Side-chain changes in a minibinder against the TonB C-terminal domain

The target was the C-terminal region of a TonB protein from Chitinophaga.

Target sequence: MWIMESRNLAYPLTMKSLLTACLLLLGIQMGAFCQSGCATYYNFTEVPPKYPGEEMGIMKHAQDKILPLVSAFYKNVDLDPGNWITSLWATLYINKRGTVVDVDIPDDRVRGSLRQHLCDEFLKMKGWKPARQDSQPVCATYPYTIRCIRWQD

Starting binder and first template: MSADDRVIYIFMKQVPPDASRRELRRIIRRGVRRLERDGFEVVSVRVLRPDPNRQYLAFIARR

Predicted structure:
Amino acid sequence: MWIMESRNLAYPLTMKSLLTACLLLLGIQMGAFCQSGCATYYNFTEVPPKYPGEEMGIMKHAQDKILPLVSAFYKNVDLDPGNWITSLWATLYINKRGTVVDVDIPDDRVRGSLRQHLCDEFLKMKGWKPARQDSQPVCATYPYTIRCIRWQD
Amino acid sequence: MSADDRVIYIFMKQVPPDASRRELRRIIRRGVRRLERDGFEVVSVRVLRPDPNRQYLAFIARR
């Protein structure tokens, strides 16, 4: 009985189940293309994604949009070494049109409203030139890294 | 391509919360010179006041 149930669960499928699975897969695939347009993202490209003003533009964005959010986080914690976030590591997912469509911040200390507000600021970035590979625009990642260093006298 | 060239550095220095503008300018000038001596280019400096009793200078820099 167990072996027959395992075979039935894995093999075979009814015609209705096969049609339903195919339609769901097609629908999921079509929805993903409509929303993101990217099956894969390059981590390295011949031409990386470029923000308006390039490095200086990124530094200005960090100064104006990201630092205030990180600073507000520190308002509620002591700036002793144990409570200090020493770096912010964000991966931006940038599609073929230069739109930031997703953001990954792997640090578990970045949570709740802080995480939401940081992600919102990254998603709001405008004017990216997409990455290029073999002279074609491609979907690619951009490593947005800030090192925060406590000044010691 | 260098990954280090794309890292944004923010040096946070605690300063007296009652420092005058003249005192802040002096601290900023010394801080910028020290960071430049250490191989950083300081792009801007921001004053941060998380609460009335704490004040920081944030030196935004690149290597």

All structures and outcomes described here were predicted by computation, and none was measured experimentally.

1. As a result of Y9L and K13I, predicted affinity toward the target fell. In the binder's first strand, Tyr9 had lain against target Arg147 and Ile149, whereas leucine reached only Arg147. Ile13 still touched target Asp153 but gave up lysine's salt bridge to it and the contact with target Trp151. Either loss could have mattered, and the template was retained.

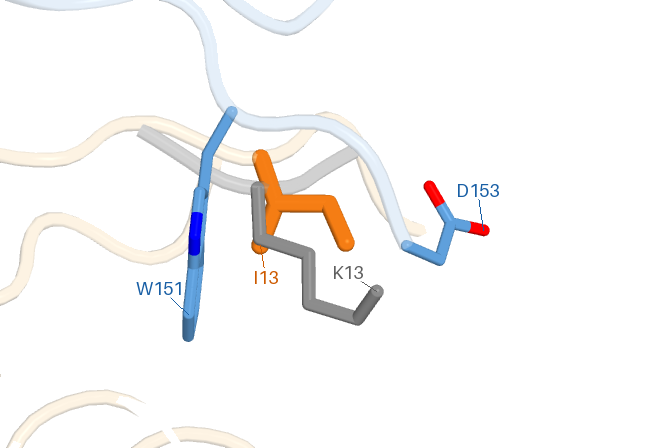
K13I beside target Trp151 and Asp153, with the old side chain in gray, the new one in orange and target residues in blue. These views use one predicted model apiece and draw its polar contacts as dashes; the text goes by what most predictions agree on, which may be fewer bonds.

2. The I8V and I60F substitutions reduced modelled affinity. Val8 preserved the first strand's backbone hydrogen bonds to target Thr145 and Arg147, but exchanged contact with target Ile58 for Ala62. In the third strand, Phe60 met target Gln63 and Leu67, where isoleucine had only grazed the surface. The shorter valine may have filled its hydrophobic site less well, although neither change was tested alone.

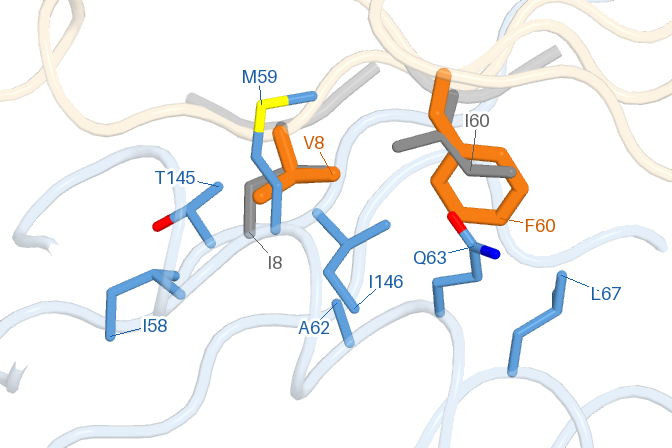
I8V and I60F among target Ile58, Met59, Ala62, Gln63 and Leu67.

3. When introduced into the template, F11H and R46H impaired predicted binding. His11 remained against target Ile149 and Trp151, offering a smaller, more polar ring that perhaps suited these nonpolar neighbours less. In the second strand, His46 hydrogen-bonded to target Gln63 and touched Leu67, but lacked arginine's salt bridge to target Asp64.

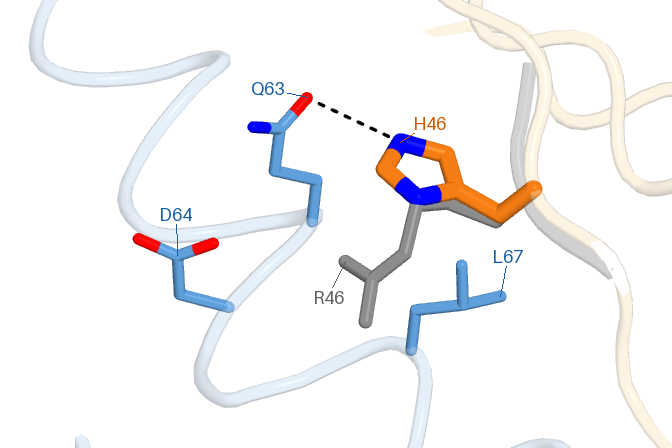
R46H with target Gln63, Asp64 and Leu67.

4. The candidate carrying R6E and R46K was predicted to bind worse. Binder position 6, in the loop before the first strand, reversed its charge and shifted from target Pro143 to Tyr142. Lys46 stayed against target Gln63 and Leu67 without arginine's hydrogen bond to the Gln63 backbone or its bridge to Asp64. The cost could not be assigned to either change alone.

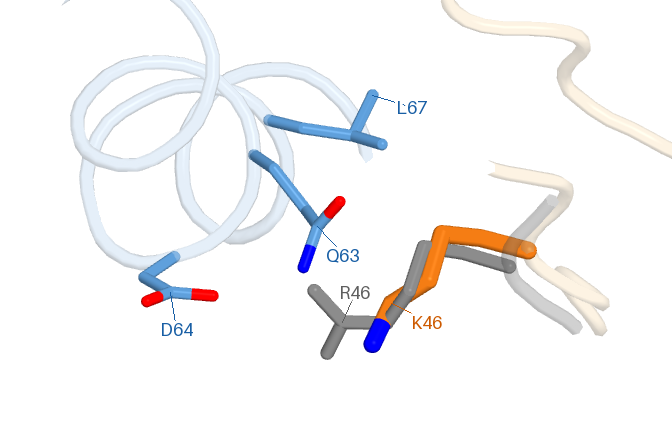
R46K near target Gln63, Asp64 and Leu67.

5. When Y9Q and I60F were applied, computed binding went down. Gln9 kept target Ile149 but lost Arg147, while Phe60 settled against target Met59, Gln63 and Leu67. Binder Arg46 and Arg62 also withdrew from target Leu67 and Met59, respectively. An aromatic ring offers a broad face to an arginine, so removing Tyr9 was a plausible source of the decline.

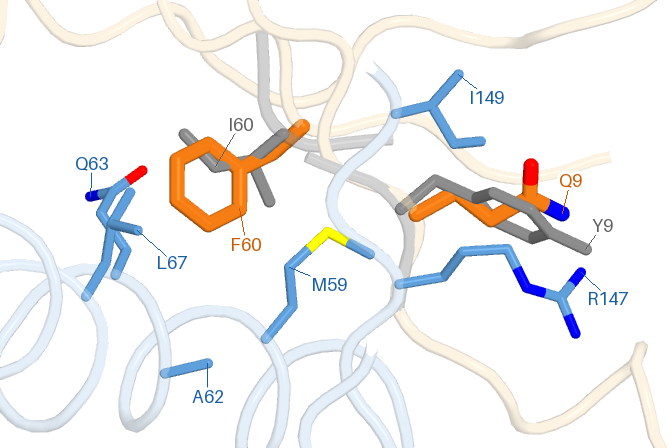
Y9Q and I60F with target Met59, Gln63, Leu67, Arg147 and Ile149.

6. With R6Y and L48S, some predicted affinity was lost. Tyr6 touched target Tyr142 in place of Pro143. In the second strand, Leu48 had covered Leu67 and Ser71 on the target's helical surface, whereas serine only brushed Ser71. A small polar side chain probably left that patch less well buried.

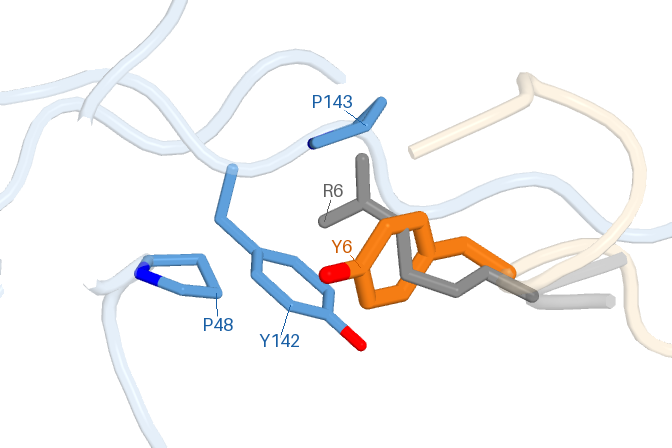
R6Y beside target Pro48, Tyr142 and Pro143.

7. The V7N and I10V substitutions lowered expected affinity. Asn7, in the binder's loop, kept target Arg147 but lost Thr145. Val10 retained the backbone pairing and the contacts with target Leu67 and Ile146, and added Cys148. Elsewhere, binder Arg6 left target Pro143 and binder Arg46 left target Leu67, which binder Ile60 now touched. Looser packing at the strand's entrance was one possible explanation.

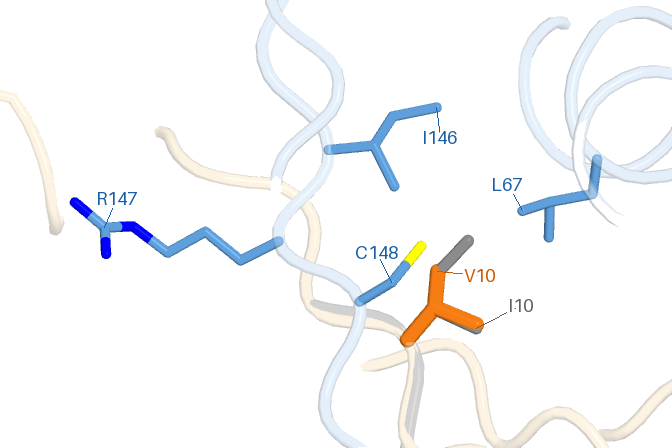
I10V among target Leu67, Ile146, Arg147 and Cys148.

8. Introduced together, I8R and L35E severely impaired predicted binding. The candidate could not be placed reliably on the target, so its contacts were unknown. In the template, Ile8 had nestled among target Ile58, Met59 and Ile146, and Leu35 in the binder's helix had met target Trp151. Both sites were largely nonpolar and probably offered little compensation for stripping water from a charge.

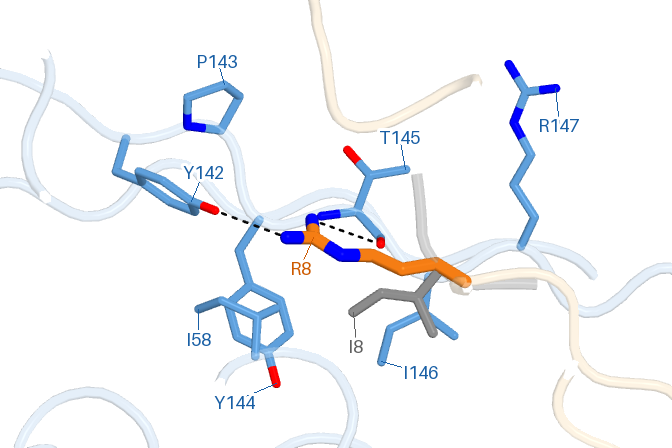
I8R with target Ile58, Tyr144, Thr145, Ile146 and Arg147.

9. The K13R and R62H candidate bound worse in the prediction. Arg13 stayed against target Trp151 but, despite its conserved charge, made no salt bridge to Asp153. In the third strand, His62 remained beside target Glu55 and Met59, with a hydrogen bond replacing the bridge to Glu55. Weaker charge pairing at both ends of the interface may have contributed.

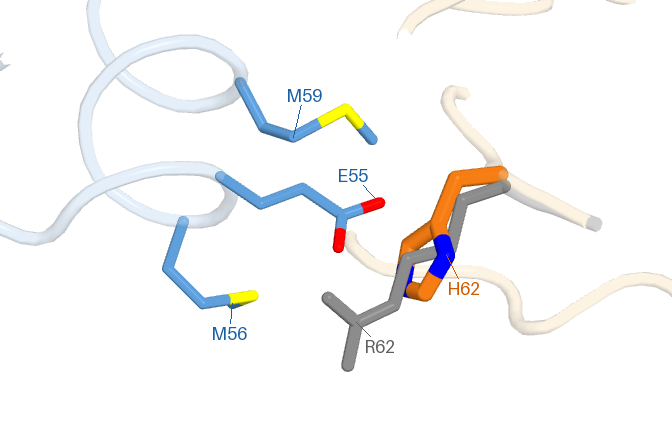
R62H beside target Glu55, Met56 and Met59.

10. Once I8T and F11Q were applied, modelled binding declined. Thr8 lost target Ile58, while Gln11 still touched target Ile149 and Trp151. Further along, binder Met12 lost its backbone hydrogen bonds to those same residues, and binder Lys13 parted from Trp151. The more polar strand appeared to fray, and a new contact between binder Phe40 and target Ile149 was apparently too little to compensate.

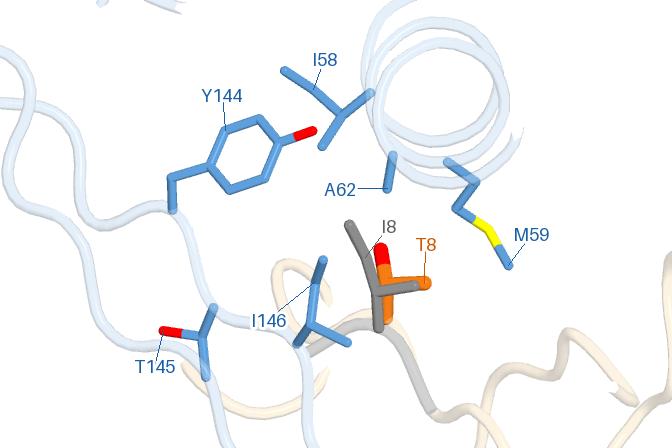
I8T among target Ile58, Met59, Thr145 and Ile146.

11. As a result of V7Y and R46Q, computed affinity dropped. Tyr7 kept valine's contacts with target Thr145 and Arg147 and also reached Trp89. Gln46 merely rested against target Gln63, without arginine's hydrogen bond, its bridge to target Asp64 or its contact with Leu67. These losses may have outweighed the added aromatic contact, unless tyrosine was itself a poor fit.

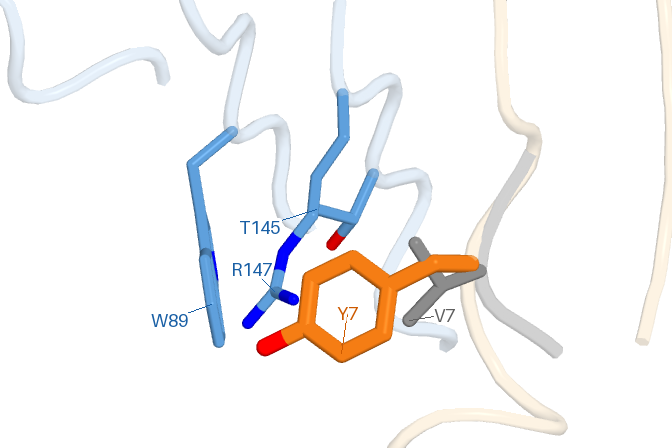
V7Y with target Trp89, Thr145 and Arg147.

12. The I10L and M12I substitutions reduced predicted affinity. Both positions kept their backbone hydrogen bonds, but Leu10 traded target Leu67 and Ile146 for Cys148, and Ile12 lacked methionine's contact with target Trp84. Because both remained hydrophobic, the result suggested that branching and reach mattered along this strand.

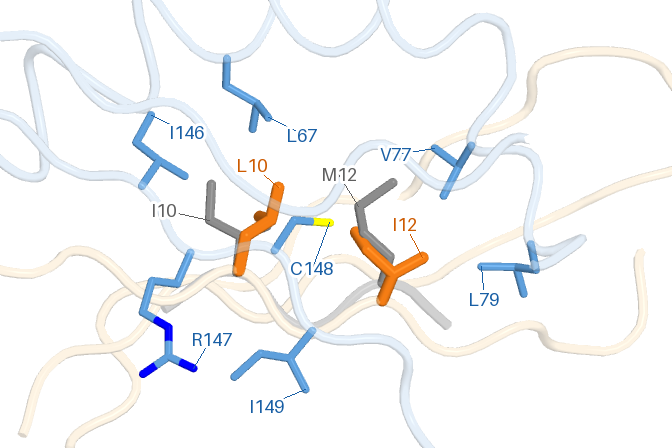
I10L and M12I near target Leu67, Ile146, Cys148 and Ile149.

13. When placed in the template, L35I and R46K had little effect on predicted binding. Ile35 no longer held target Trp151, and Lys46 kept only target Leu67. Binder Ile60 gained target Gln63, while binder Met12 lost target Trp84. The polar bonds of binder Arg46 thus seemed dispensable here, which cast suspicion on R6E in candidate 4. The starting sequence remained the template.

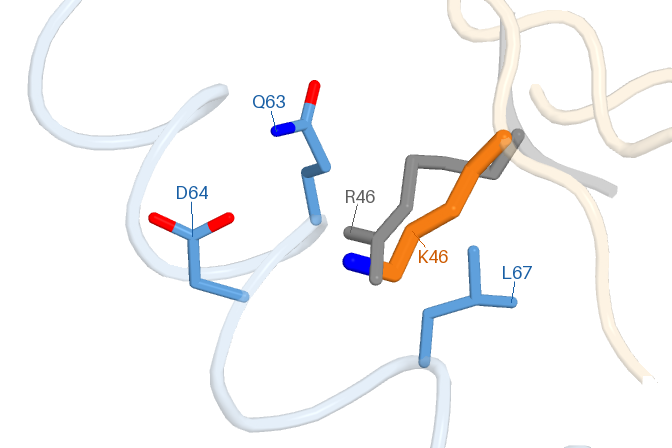
R46K alongside target Gln63, Asp64 and Leu67.

14. The candidate with R6H and M12E was expected to bind worse. His6 left target Pro143 and hydrogen-bonded to Tyr142. Glu12 maintained the backbone pairing with target Ile149 and Trp151 but lost Trp84. A carboxylate was probably a poor replacement for methionine near that aromatic surface, although histidine's share was unresolved.

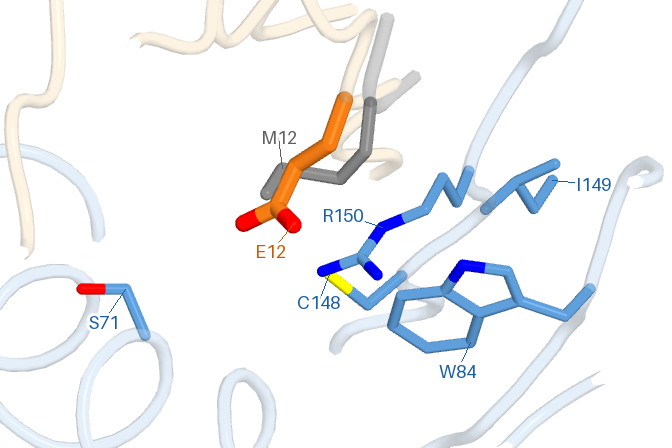
M12E near target Ser71, Trp84, Cys148 and Ile149.

15. When M12F and I60F were applied, predicted binding went up. Phe12 kept the backbone bonds and target Trp84 while adding Leu67 and Cys148. Phe60 spread across target Met59, Ala62, Gln63 and Leu67, as binder Arg62 released Met59. Larger rings plausibly filled the space against the target helix better. Since I60F had also appeared in weaker candidates, its value could not be separated from that of its partners. Both changes entered the template.

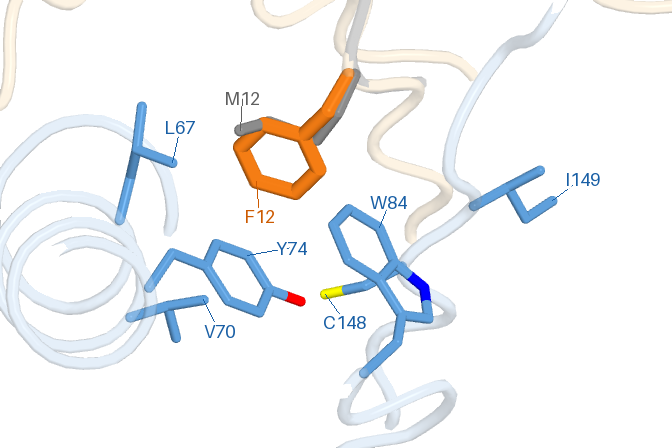
M12F among target Leu67, Tyr74, Trp84 and Cys148.

16. With G31R and L35F, a large amount of predicted affinity was lost. In the binder's helix, Gly31 had scarcely reached target Trp151, whereas arginine lay against it and formed a salt bridge to target Asp153. Phe35 touched Trp151 as leucine had. The contacts did not explain the result, though the added bulk might have strained the binder's fold.

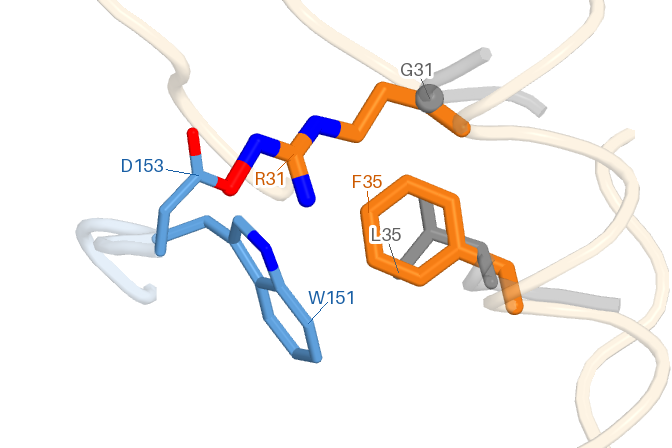
G31R and L35F beside target Trp151 and Asp153.

17. The I8L and F60N substitutions sharply reduced modelled affinity. No dependable arrangement of the complex emerged. Ile8 had contacted target Ile58, Met59, Tyr144 and Ile146, and Phe60 had covered the target helix from Met59 to Leu67. Reshaping one side chain while making the other small and polar may have disrupted a shared hydrophobic cluster.

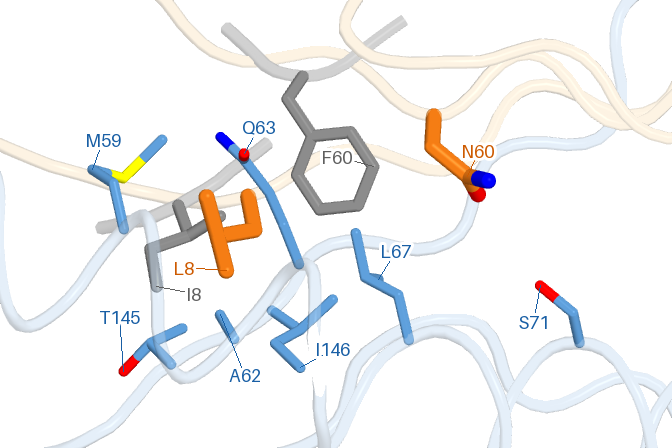
I8L and F60N with target Met59, Ala62, Gln63, Leu67 and Ile146.

18. When introduced into the template, R6I and P16D improved predicted binding. Arg6 had by then only skimmed target Pro48, Glu55, Tyr142 and Thr145, whereas Ile6 rested against Glu55, presumably along its nonpolar carbons. Binder loop position 16 had no lasting target contact as either proline or aspartate, but an effect on the loop's conformation could not be excluded. Both changes were carried forward.

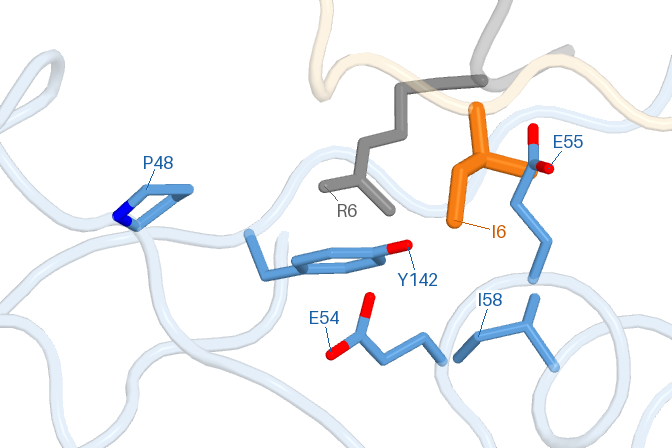
R6I near target Pro48, Glu55, Ile58 and Tyr142.

19. The I6M and P50L candidate was predicted to bind better. Met6 kept target Glu55 and extended to Ile58 and Met59. In the second strand, Leu50 added target Ser71 and Tyr74 to proline's contact with Lys75. Binder Arg54 gained a hydrogen bond to the backbone of target Val77, while binder Lys13 lost its salt bridge to target Asp153. Broader nonpolar coverage at both ends of the helical surface was a likely reason, and both changes were kept.

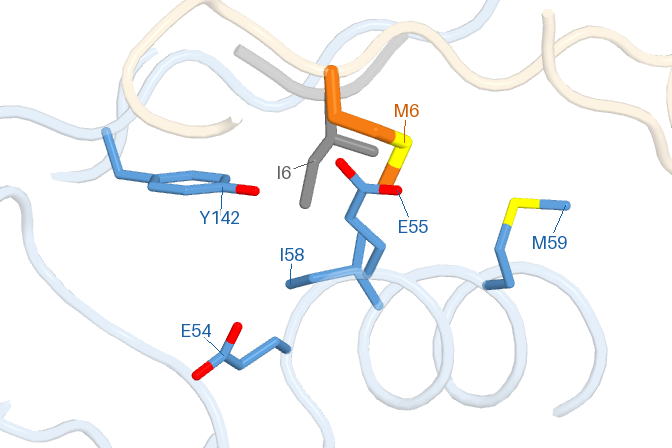
I6M beside target Glu55, Ile58 and Met59.

Candidate 19 was the best design overall and was predicted to bind far better than the start, from which it differed by R6M, M12F, P16D, P50L and I60F.

Final sequence: MSADDMVIYIFFKQVDPDASRRELRRIIRRGVRRLERDGFEVVSVRVLRLDPNRQYLAFFARR

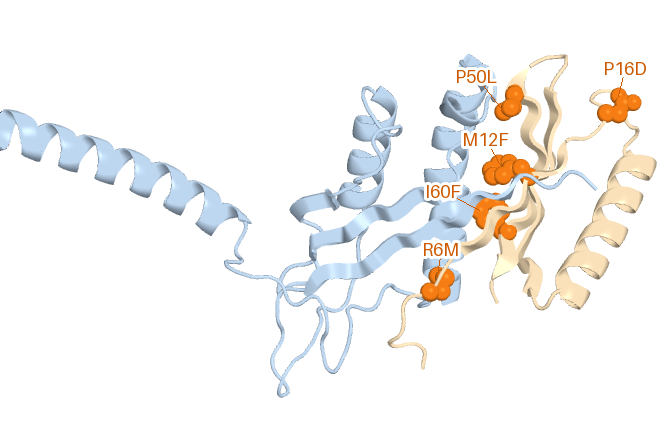
The final complex, with the target in pale blue, the binder in pale orange and side chains that differ from the start as orange spheres.

The predictions favored a binder strand whose positions 8, 10 and 12 paired through the backbone with target Thr145 to Trp151. Its preferred side chains were isoleucine at 8 and 10 and aromatic rings at 9, 11 and 12. Against the target's helical surface, the predictions favored substantial nonpolar residues, namely binder Met6, Leu48, Leu50 and Phe60. Binder Arg46 and Arg62 complemented target Asp64 and Glu55, although individual salt bridges were not always needed.

The changes to avoid were smaller, polar or charged replacements at the strand's hydrophobic positions, altered branching at 8 and 10, and added bulk or charge at binder helix positions 31 and 35 near target Trp151. Because all changes were made in pairs, each single-position preference remained an inference.